Mutating a minibinder against a DUF3577 domain-containing protein

The starting design is a 70-residue minibinder that lays two helices and the long loop between them against the strands and loops of its target, a DUF3577 domain-containing protein from a Betaproteobacteria bacterium. All structures and binding changes here are a computer model's predictions, and none is measured.

Target sequence: MSNAANNTSGYFDLHVEGLGYLNRIRRVTPRKGSEFLACTIEALRGATDDVEKSRFDVRISGEVAKAAVLALESAVMVDKKSVLIGFKLGDIFAEHFVLEKGDRKGEVACVIKGRLLQVKWAKVDGSSFEIPLIEKPAKTGTNG

Starting binder: MELTQEEIDRLYAVADEYFAENGGETPMFPTEGMTAEDLAANIFYYLTRNSDVPDTPEAKEEFWRRFREY

This is the structural model for those sequences.
């Protein structure tokens, strides 16, 4: 059936899902384009009794994911707590660069980049954290 | 010689501020086993290649001053 892909936000469905630690939440001001929110995810991989990690450097995509990351920002950046999330990433790709200074000069470094599409759940220091819902303008004050 | 996670976090904080002020993004360097000097030198190198920060002694001294004082 034609046009099924027209319901996406202009991206193909190259998705990665898993769990990992949320770190390095920051605002990026690119030379071209608008400011965006970004983070690093240390995704758990391998056997559950021999855990390894893969690092992703992703931009936050969409209002729902952005709200979730912002709600966790102080836990990660100020309180320095361990924040584990269930995530969905999209549009992943590898970049490389060469270390140009120091004892490791000449080493090729790789980074996996992409978009954080969804934070499915979160735990802060092992305790469940409620992911905020995206609603119409915030309800402040009392219930009527 | 080797960086603690706290020092790595501080180096990235300085780098992110610099890139925010000058345009561009901080690359995600491999930091395991890297000294603060090596990490900072690589950050400055890529800053000069990917932003308006010039590759001059004065700019390098200013970068290191902000790193040391952060």
């Amino acid at each position: 059936m034609s046009n099924a892909a027209n319901n996406t936000s202009g991206y193909f469905d190259l998705h990665v899902e898993g769990l990992g630690y949320l770190n390095r939440i920051r605002r990026v001001t690119p030379r071209k384009g608008s400011e965006f929110l970004a983070c690093t995810i240390e995704a758990l991989r391998g056997a559950t009794d021999d855990v390894e990690k893969s690092r992703f450097d992703v931009r936050i995509s969409g209002e729902v994911a952005k709200a979730a990351v912002l709600a966790l920002e102080s836990a990660v950046m100020v309180d320095k707590k361990s924040v584990l999330i269930g995530f969905k990433l999209g549009d992943i790709f590898a970049e490389h660069f060469v270390l140009e200074k120091g004892d490791r000069k000449g080493e090729v470094a790789c980074v996996i980049k992409g978009r954080l599409l969804q934070v499915k759940w979160a735990k802060v220091d092992g305790s469940s954290f409620e992911i905020p819902l995206i609603e119409k303008p915030a309800k402040t004050g009392t219930n009527g | 010689m080797e960086l603690t996670q706290e020092e790595i976090d501080r180096l990235y904080a300085v780098a992110d501020e610099y890139f925010a002020e000058n345009g561009g993004e901080t690359p995600m360097f491999p930091t395991e086993g890297m000294t603060a000097e090596d990490l900072a030198a690589n950050i400055f190198y890529y800053l000069t290649r990917n932003s308006d920060v010039p590759d001059t002694p004065e700019a390098k001294e200013e970068f290191w001053r902000r790193f040391r004082e952060y």

The binder's first helix brings Y12 and D16 up to target R24. In the connecting loop, binder E25 pairs with target K113, and binder P27 through P30 spread over a surface that includes target F97, L99, A109 and V111. The second helix runs along the target's E100 to R104 loop. Each design adds one mutation to the reference, meaning the best design so far, and is compared with it.

With T31I, the binder is predicted to hold the target about as strongly as before. The loop threonine only grazes target R55, and isoleucine grazes R55 and R104, while binder P30 gains a backbone hydrogen bond to target R104. Neither side chain does much packing, which may be why the swap matters little. The start remains the reference.

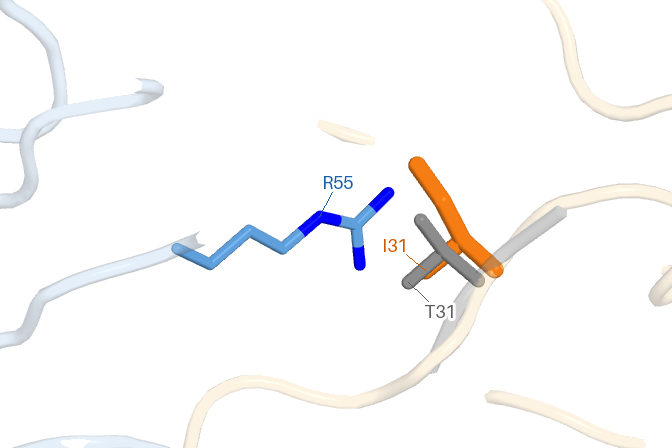
T31I beside target R55, with the old side chain gray, the new one orange and target residues blue. In every panel, a dashed line is a polar contact in that particular model; the text follows the consensus of the predictions, so the two can differ.

Introducing M28P leaves the predicted affinity about where it is. Proline rests against target R55, D57 and V111, just as methionine does. This part of the loop apparently accepts a ring that restricts the backbone and can do without methionine's reach. With no gain, M28 stays.

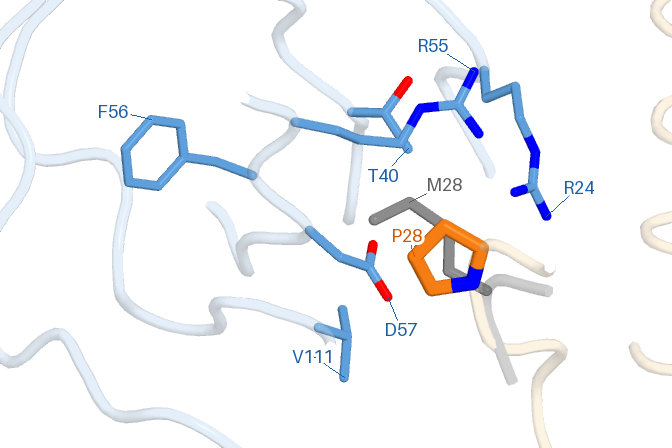
M28P among target R24, T40, R55, D57 and V111.

Swapped into the reference, D9I boosts modelled binding. This first-helix aspartate forms a salt bridge with target K80, whereas isoleucine has no lasting target contact. The loop's contacts shift too: binder T26 gains a backbone hydrogen bond to target R24, and binder M28 leaves target D57 and V111 and packs against R24. The benefit may come from that reseating, or from isoleucine suiting a helix better than aspartate does. D9I is carried forward.

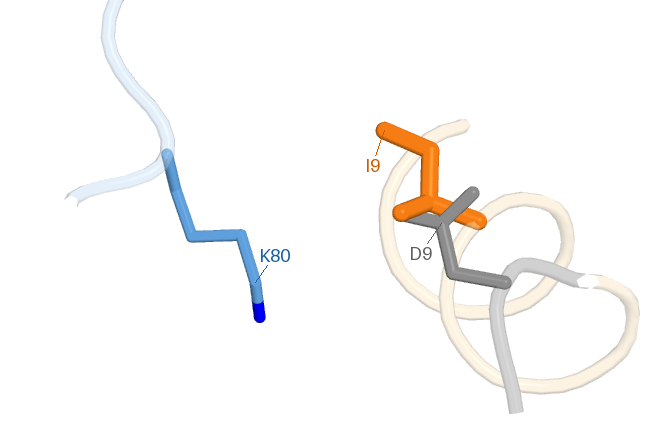
D9I near target K80.

The complex bearing E25W is predicted to be far looser than with the reference. In the reference, the glutamate forms salt bridges with target R26 and K113 and touches V28, though it also sits near the like-charged D57. Tryptophan packs against target R26, V28, A38 and V58 but cannot pair charges. Binder M28 also loses target T40, and binder P30 loses target F97. Extra bulk seems a poor trade for an acid here.

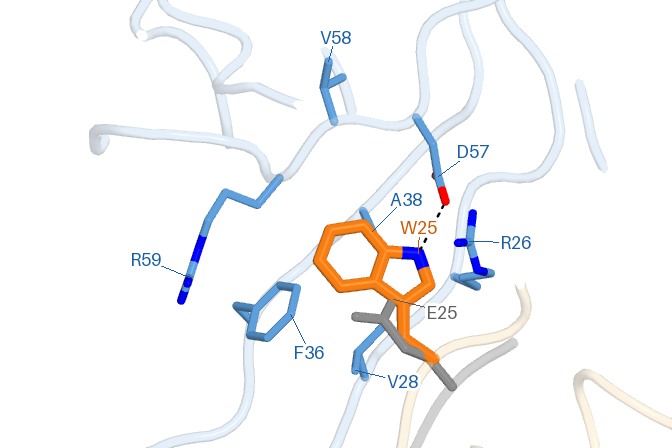
E25W with target R26, V28, A38, D57 and V58.

In silico, the E32Q variant's affinity declines sharply. Glutamine keeps this loop position's backbone hydrogen bond to target R104, and the only contact lost is farther off, between the binder T26 backbone and target R24. The contacts do not explain so large a drop, so I would hesitate to blame the missing charge.

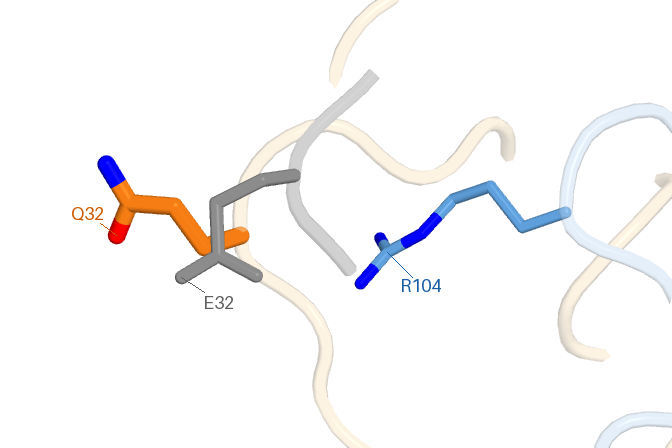
E32Q next to target R104.

If the binder carries Y46L, it is expected to bind much less strongly. This second-helix tyrosine hydrogen bonds to the backbone of target V98, while leucine, shorter and without a hydroxyl, just brushes target F97. Binder M28 picks up target V111 and binder F29 a backbone hydrogen bond to target R55, but binder P30 comes away from target F97 and L99. The tyrosine plausibly helps seat the loop as well as making its own bond.

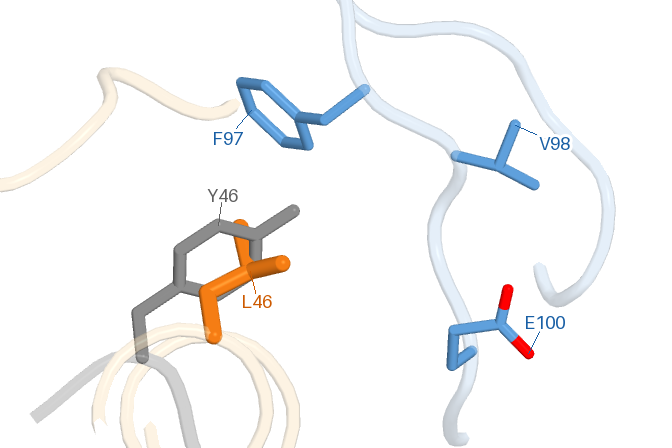
Y46L with target F97, V98 and E100.

Introducing E25D raises the predicted affinity. Aspartate keeps the salt bridge to target R26 and the contact with V28, and it exchanges target K113 for R24 as a charge partner. Target D57 is still close. The shorter acid probably fits the neighboring arginines better, while supplying the charge that tryptophan lacks. The reference is now D9I/E25D.

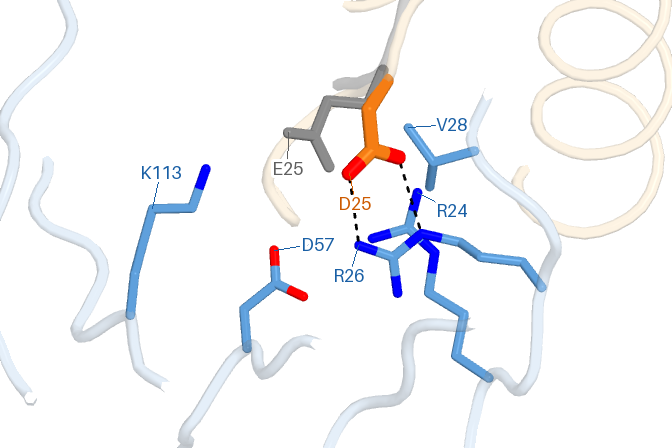
E25D with target R24, R26, V28, D57 and K113.

Placed in the reference, P30I severely impairs computed binding. Proline nestles against target L99, R104 and A109, whereas isoleucine leaves that site and only skims target R55. Binder D25 and M28 both lose target R24 as well. Isoleucine is amply hydrophobic, so the likely problem is shape: proline's compact ring and constrained backbone may position the whole loop.

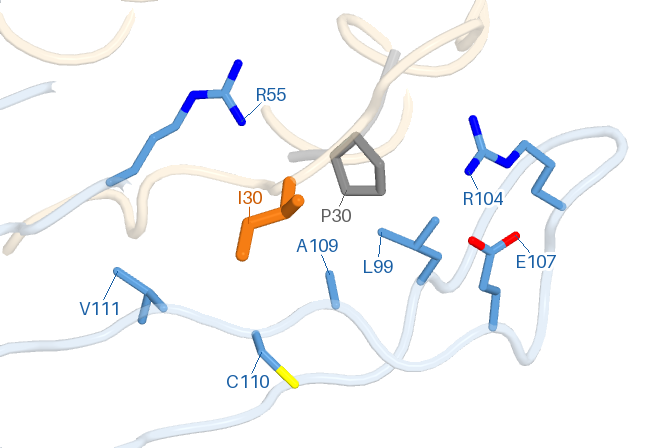
P30I with target R55, L99, R104, A109 and V111.

With D38V, the modelled complex is about as tight as the reference. Both side chains sit against target G102 from the second helix. Valine removes a negative charge near target D103, and binder D16 gains packing on target R24, yet neither brings a net benefit. That apparent repulsion probably costs little, and D38 stays.

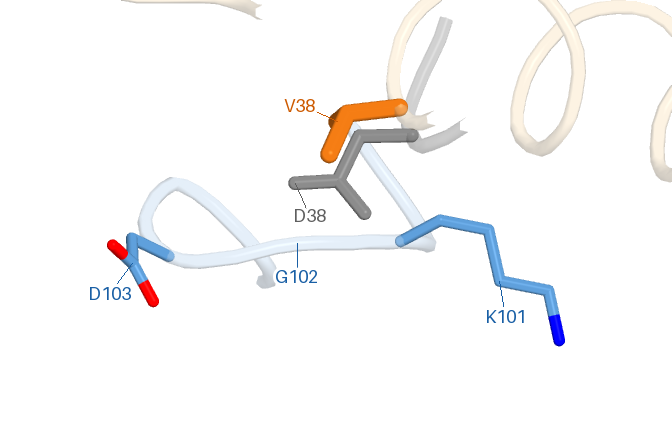
D38V beside target K101, G102 and D103.

The D25V variant's computed affinity falls far below the reference. Aspartate bridges target R24 and R26, but with valine the model cannot place the binder reliably, so there are no new contacts to interpret. Valine is close to aspartate in size, which suggests, together with the tryptophan result, that the negative charge is what this position needs.

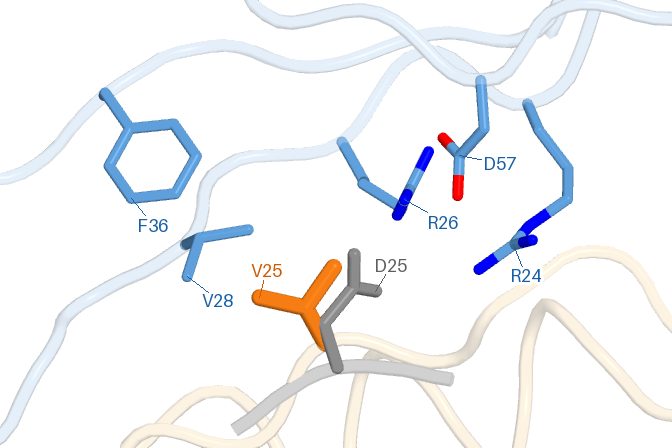
D25V with target R24, R26, V28 and D57.

Given Y12F, the binder is predicted to bind much more weakly. Both rings pack against target R24 from the first helix, and no other contact changes. The tyrosine hydroxyl is the only chemical difference, but the contacts do not show why it should matter. Y12 is kept.

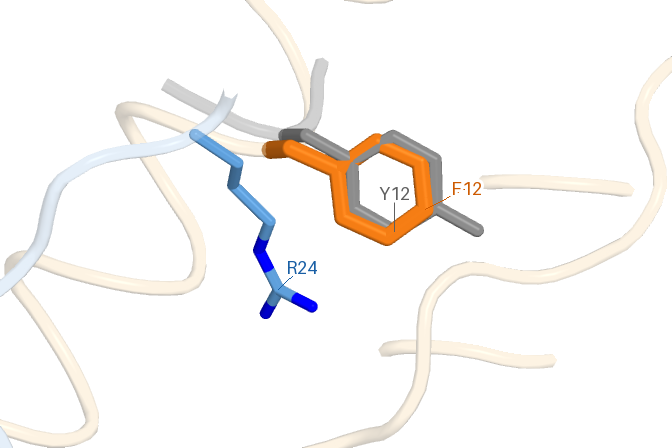
Y12F against target R24.

Introducing F29I lowers the predicted affinity by a large margin. Isoleucine still touches target F97 and L99, as phenylalanine does, but the neighboring binder P30 loses its packing on target L99 and R104. A flat aromatic ring may support the local shape of the loop in a way that a branched aliphatic side chain cannot.

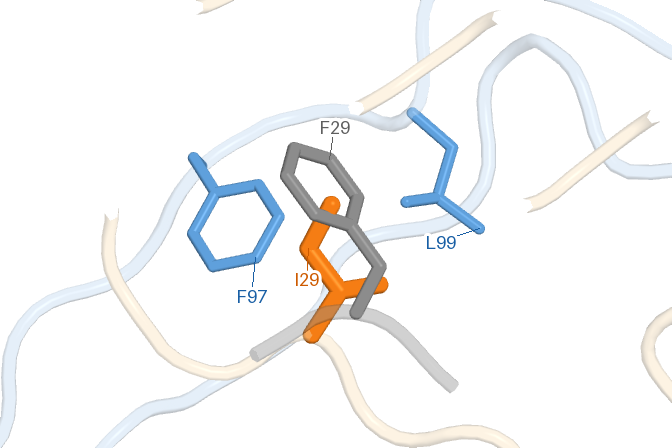
F29I with target F97 and L99.

Swapping P27L into the reference strongly impairs modelled binding. Leucine takes over proline's contacts with target F97 and V111, yet binder P30 slips off target L99. As with F29I, the mutated residue keeps its partners while P30 suffers. My inference is that the rigidity of P27 helps present the rest of the loop.

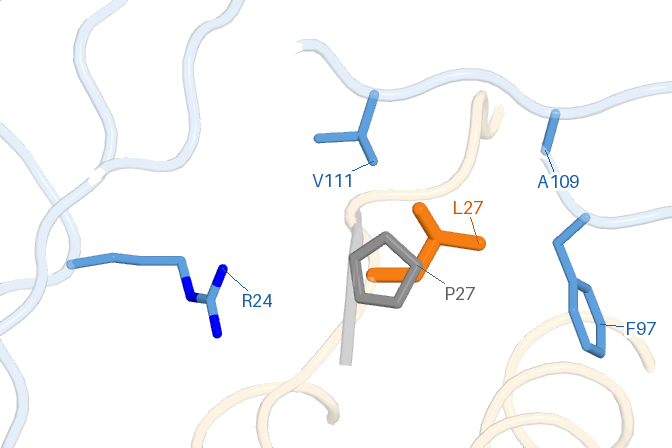
P27L with target R24, F97, A109 and V111.

The complex bearing L3V is predicted to be tighter than with the reference. This position lies near the binder's N-terminus, and neither leucine nor valine makes a persistent contact with the target. An effect on the binder's own fold is possible, but the interface offers no explanation. The reference becomes L3V/D9I/E25D.

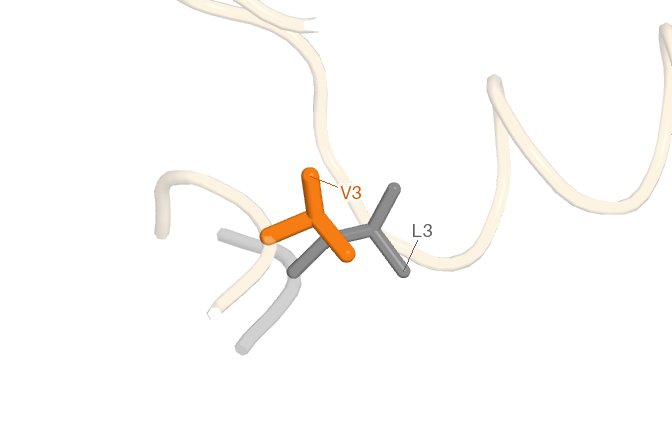
L3V, with no target residue close enough to be drawn.

In silico, F29A has lower affinity than the reference. Phenylalanine packs against target F97 and L99, while alanine makes only glancing contact with them and with target R55. Binder P30 again loses target L99 and R104, and binder M28 loses target T40, although binder M34 gains target R104. The penalty is milder than for isoleucine, so lost bulk is probably only part of the story. Both results fit a need for the ring's shape.

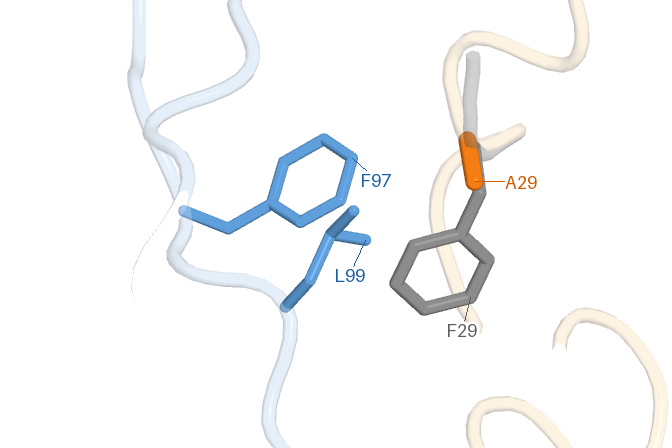
F29A with target F97 and L99.

If E32K is made, the binder is expected to bind about as strongly as the reference. The backbone hydrogen bond to target R104 survives, and binder M34 gains packing on that arginine. Since even a charge reversal is tolerated, lost negative charge is an unlikely explanation for the E32Q result. The reference is unchanged.

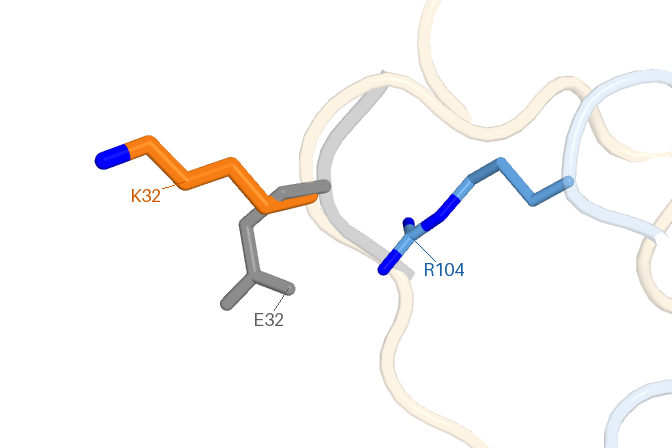
E32K next to target R104.

Introducing P30A greatly lowers the predicted affinity. In this reference, proline contacts target F97, L99, R104 and A109, while alanine manages only a light touch on A109. Binder M34 picks up target L99, evidently without making up the loss. With both a larger and a smaller hydrophobic residue faring badly, the site seems to call for proline's particular geometry.

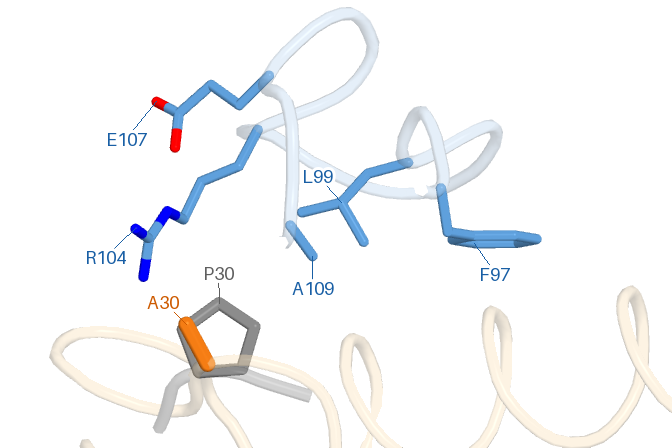
P30A with target F97, L99, R104 and A109.

Substituted into the reference, E32P makes no real difference to computed binding. The backbone hydrogen bond to target R104 persists, and binder P30 adds one to the same residue. Proline has no backbone NH, so the bond at position 32 presumably uses the carbonyl, which would explain why such different side chains keep it. E32 stays.

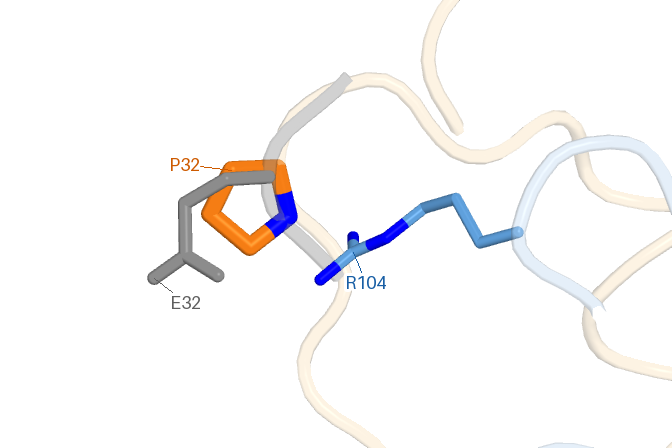
E32P next to target R104.

The best design overall is L3V/D9I/E25D. It has a confidently modelled interface and is predicted to bind far better than the start.

Final binder: MEVTQEEIIRLYAVADEYFAENGGDTPMFPTEGMTAEDLAANIFYYLTRNSDVPDTPEAKEEFWRRFREY

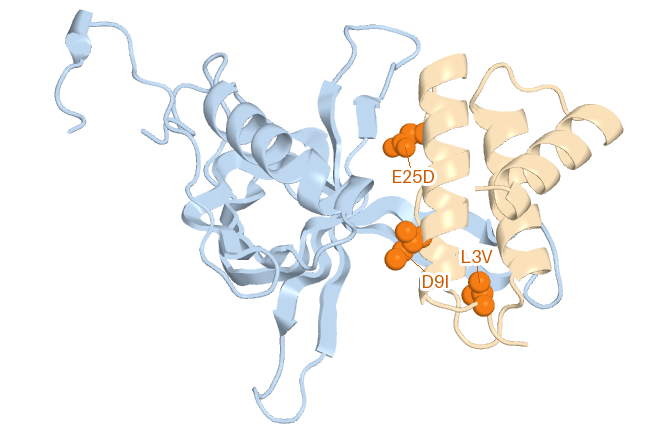
The final complex, with the target pale blue, the binder pale orange and side chains that differ from the start as orange spheres.

What the predictions favor on this target is above all a precisely shaped loop. Binder P27, F29 and P30 cover the patch formed by target F97, L99, A109 and V111, and every replacement tried weakens predicted binding, even when it is hydrophobic. Keep the prolines and the aromatic ring. Binder position 25 calls for an acid, preferably aspartate, facing target R24 and R26, so avoid hydrophobic residues there. Tyrosine is favored at binder positions 12 and 46, although the role of the Y12 hydroxyl is unclear and Y46 is not among the final model's steady contacts.

Binder D16 against target R24, the binder G24 backbone against target T29, and binder A41, N42 and Y45 along target E100 and K101 also contribute contacts, but are untested. Binder positions 28, 31 and 38 tolerate the swaps tried, and position 32 accepts lysine or proline, though not glutamine. Finally, the predictions favor binder V3 and I9, neither of which holds on to the target, so positions outside the contact surface deserve attention too.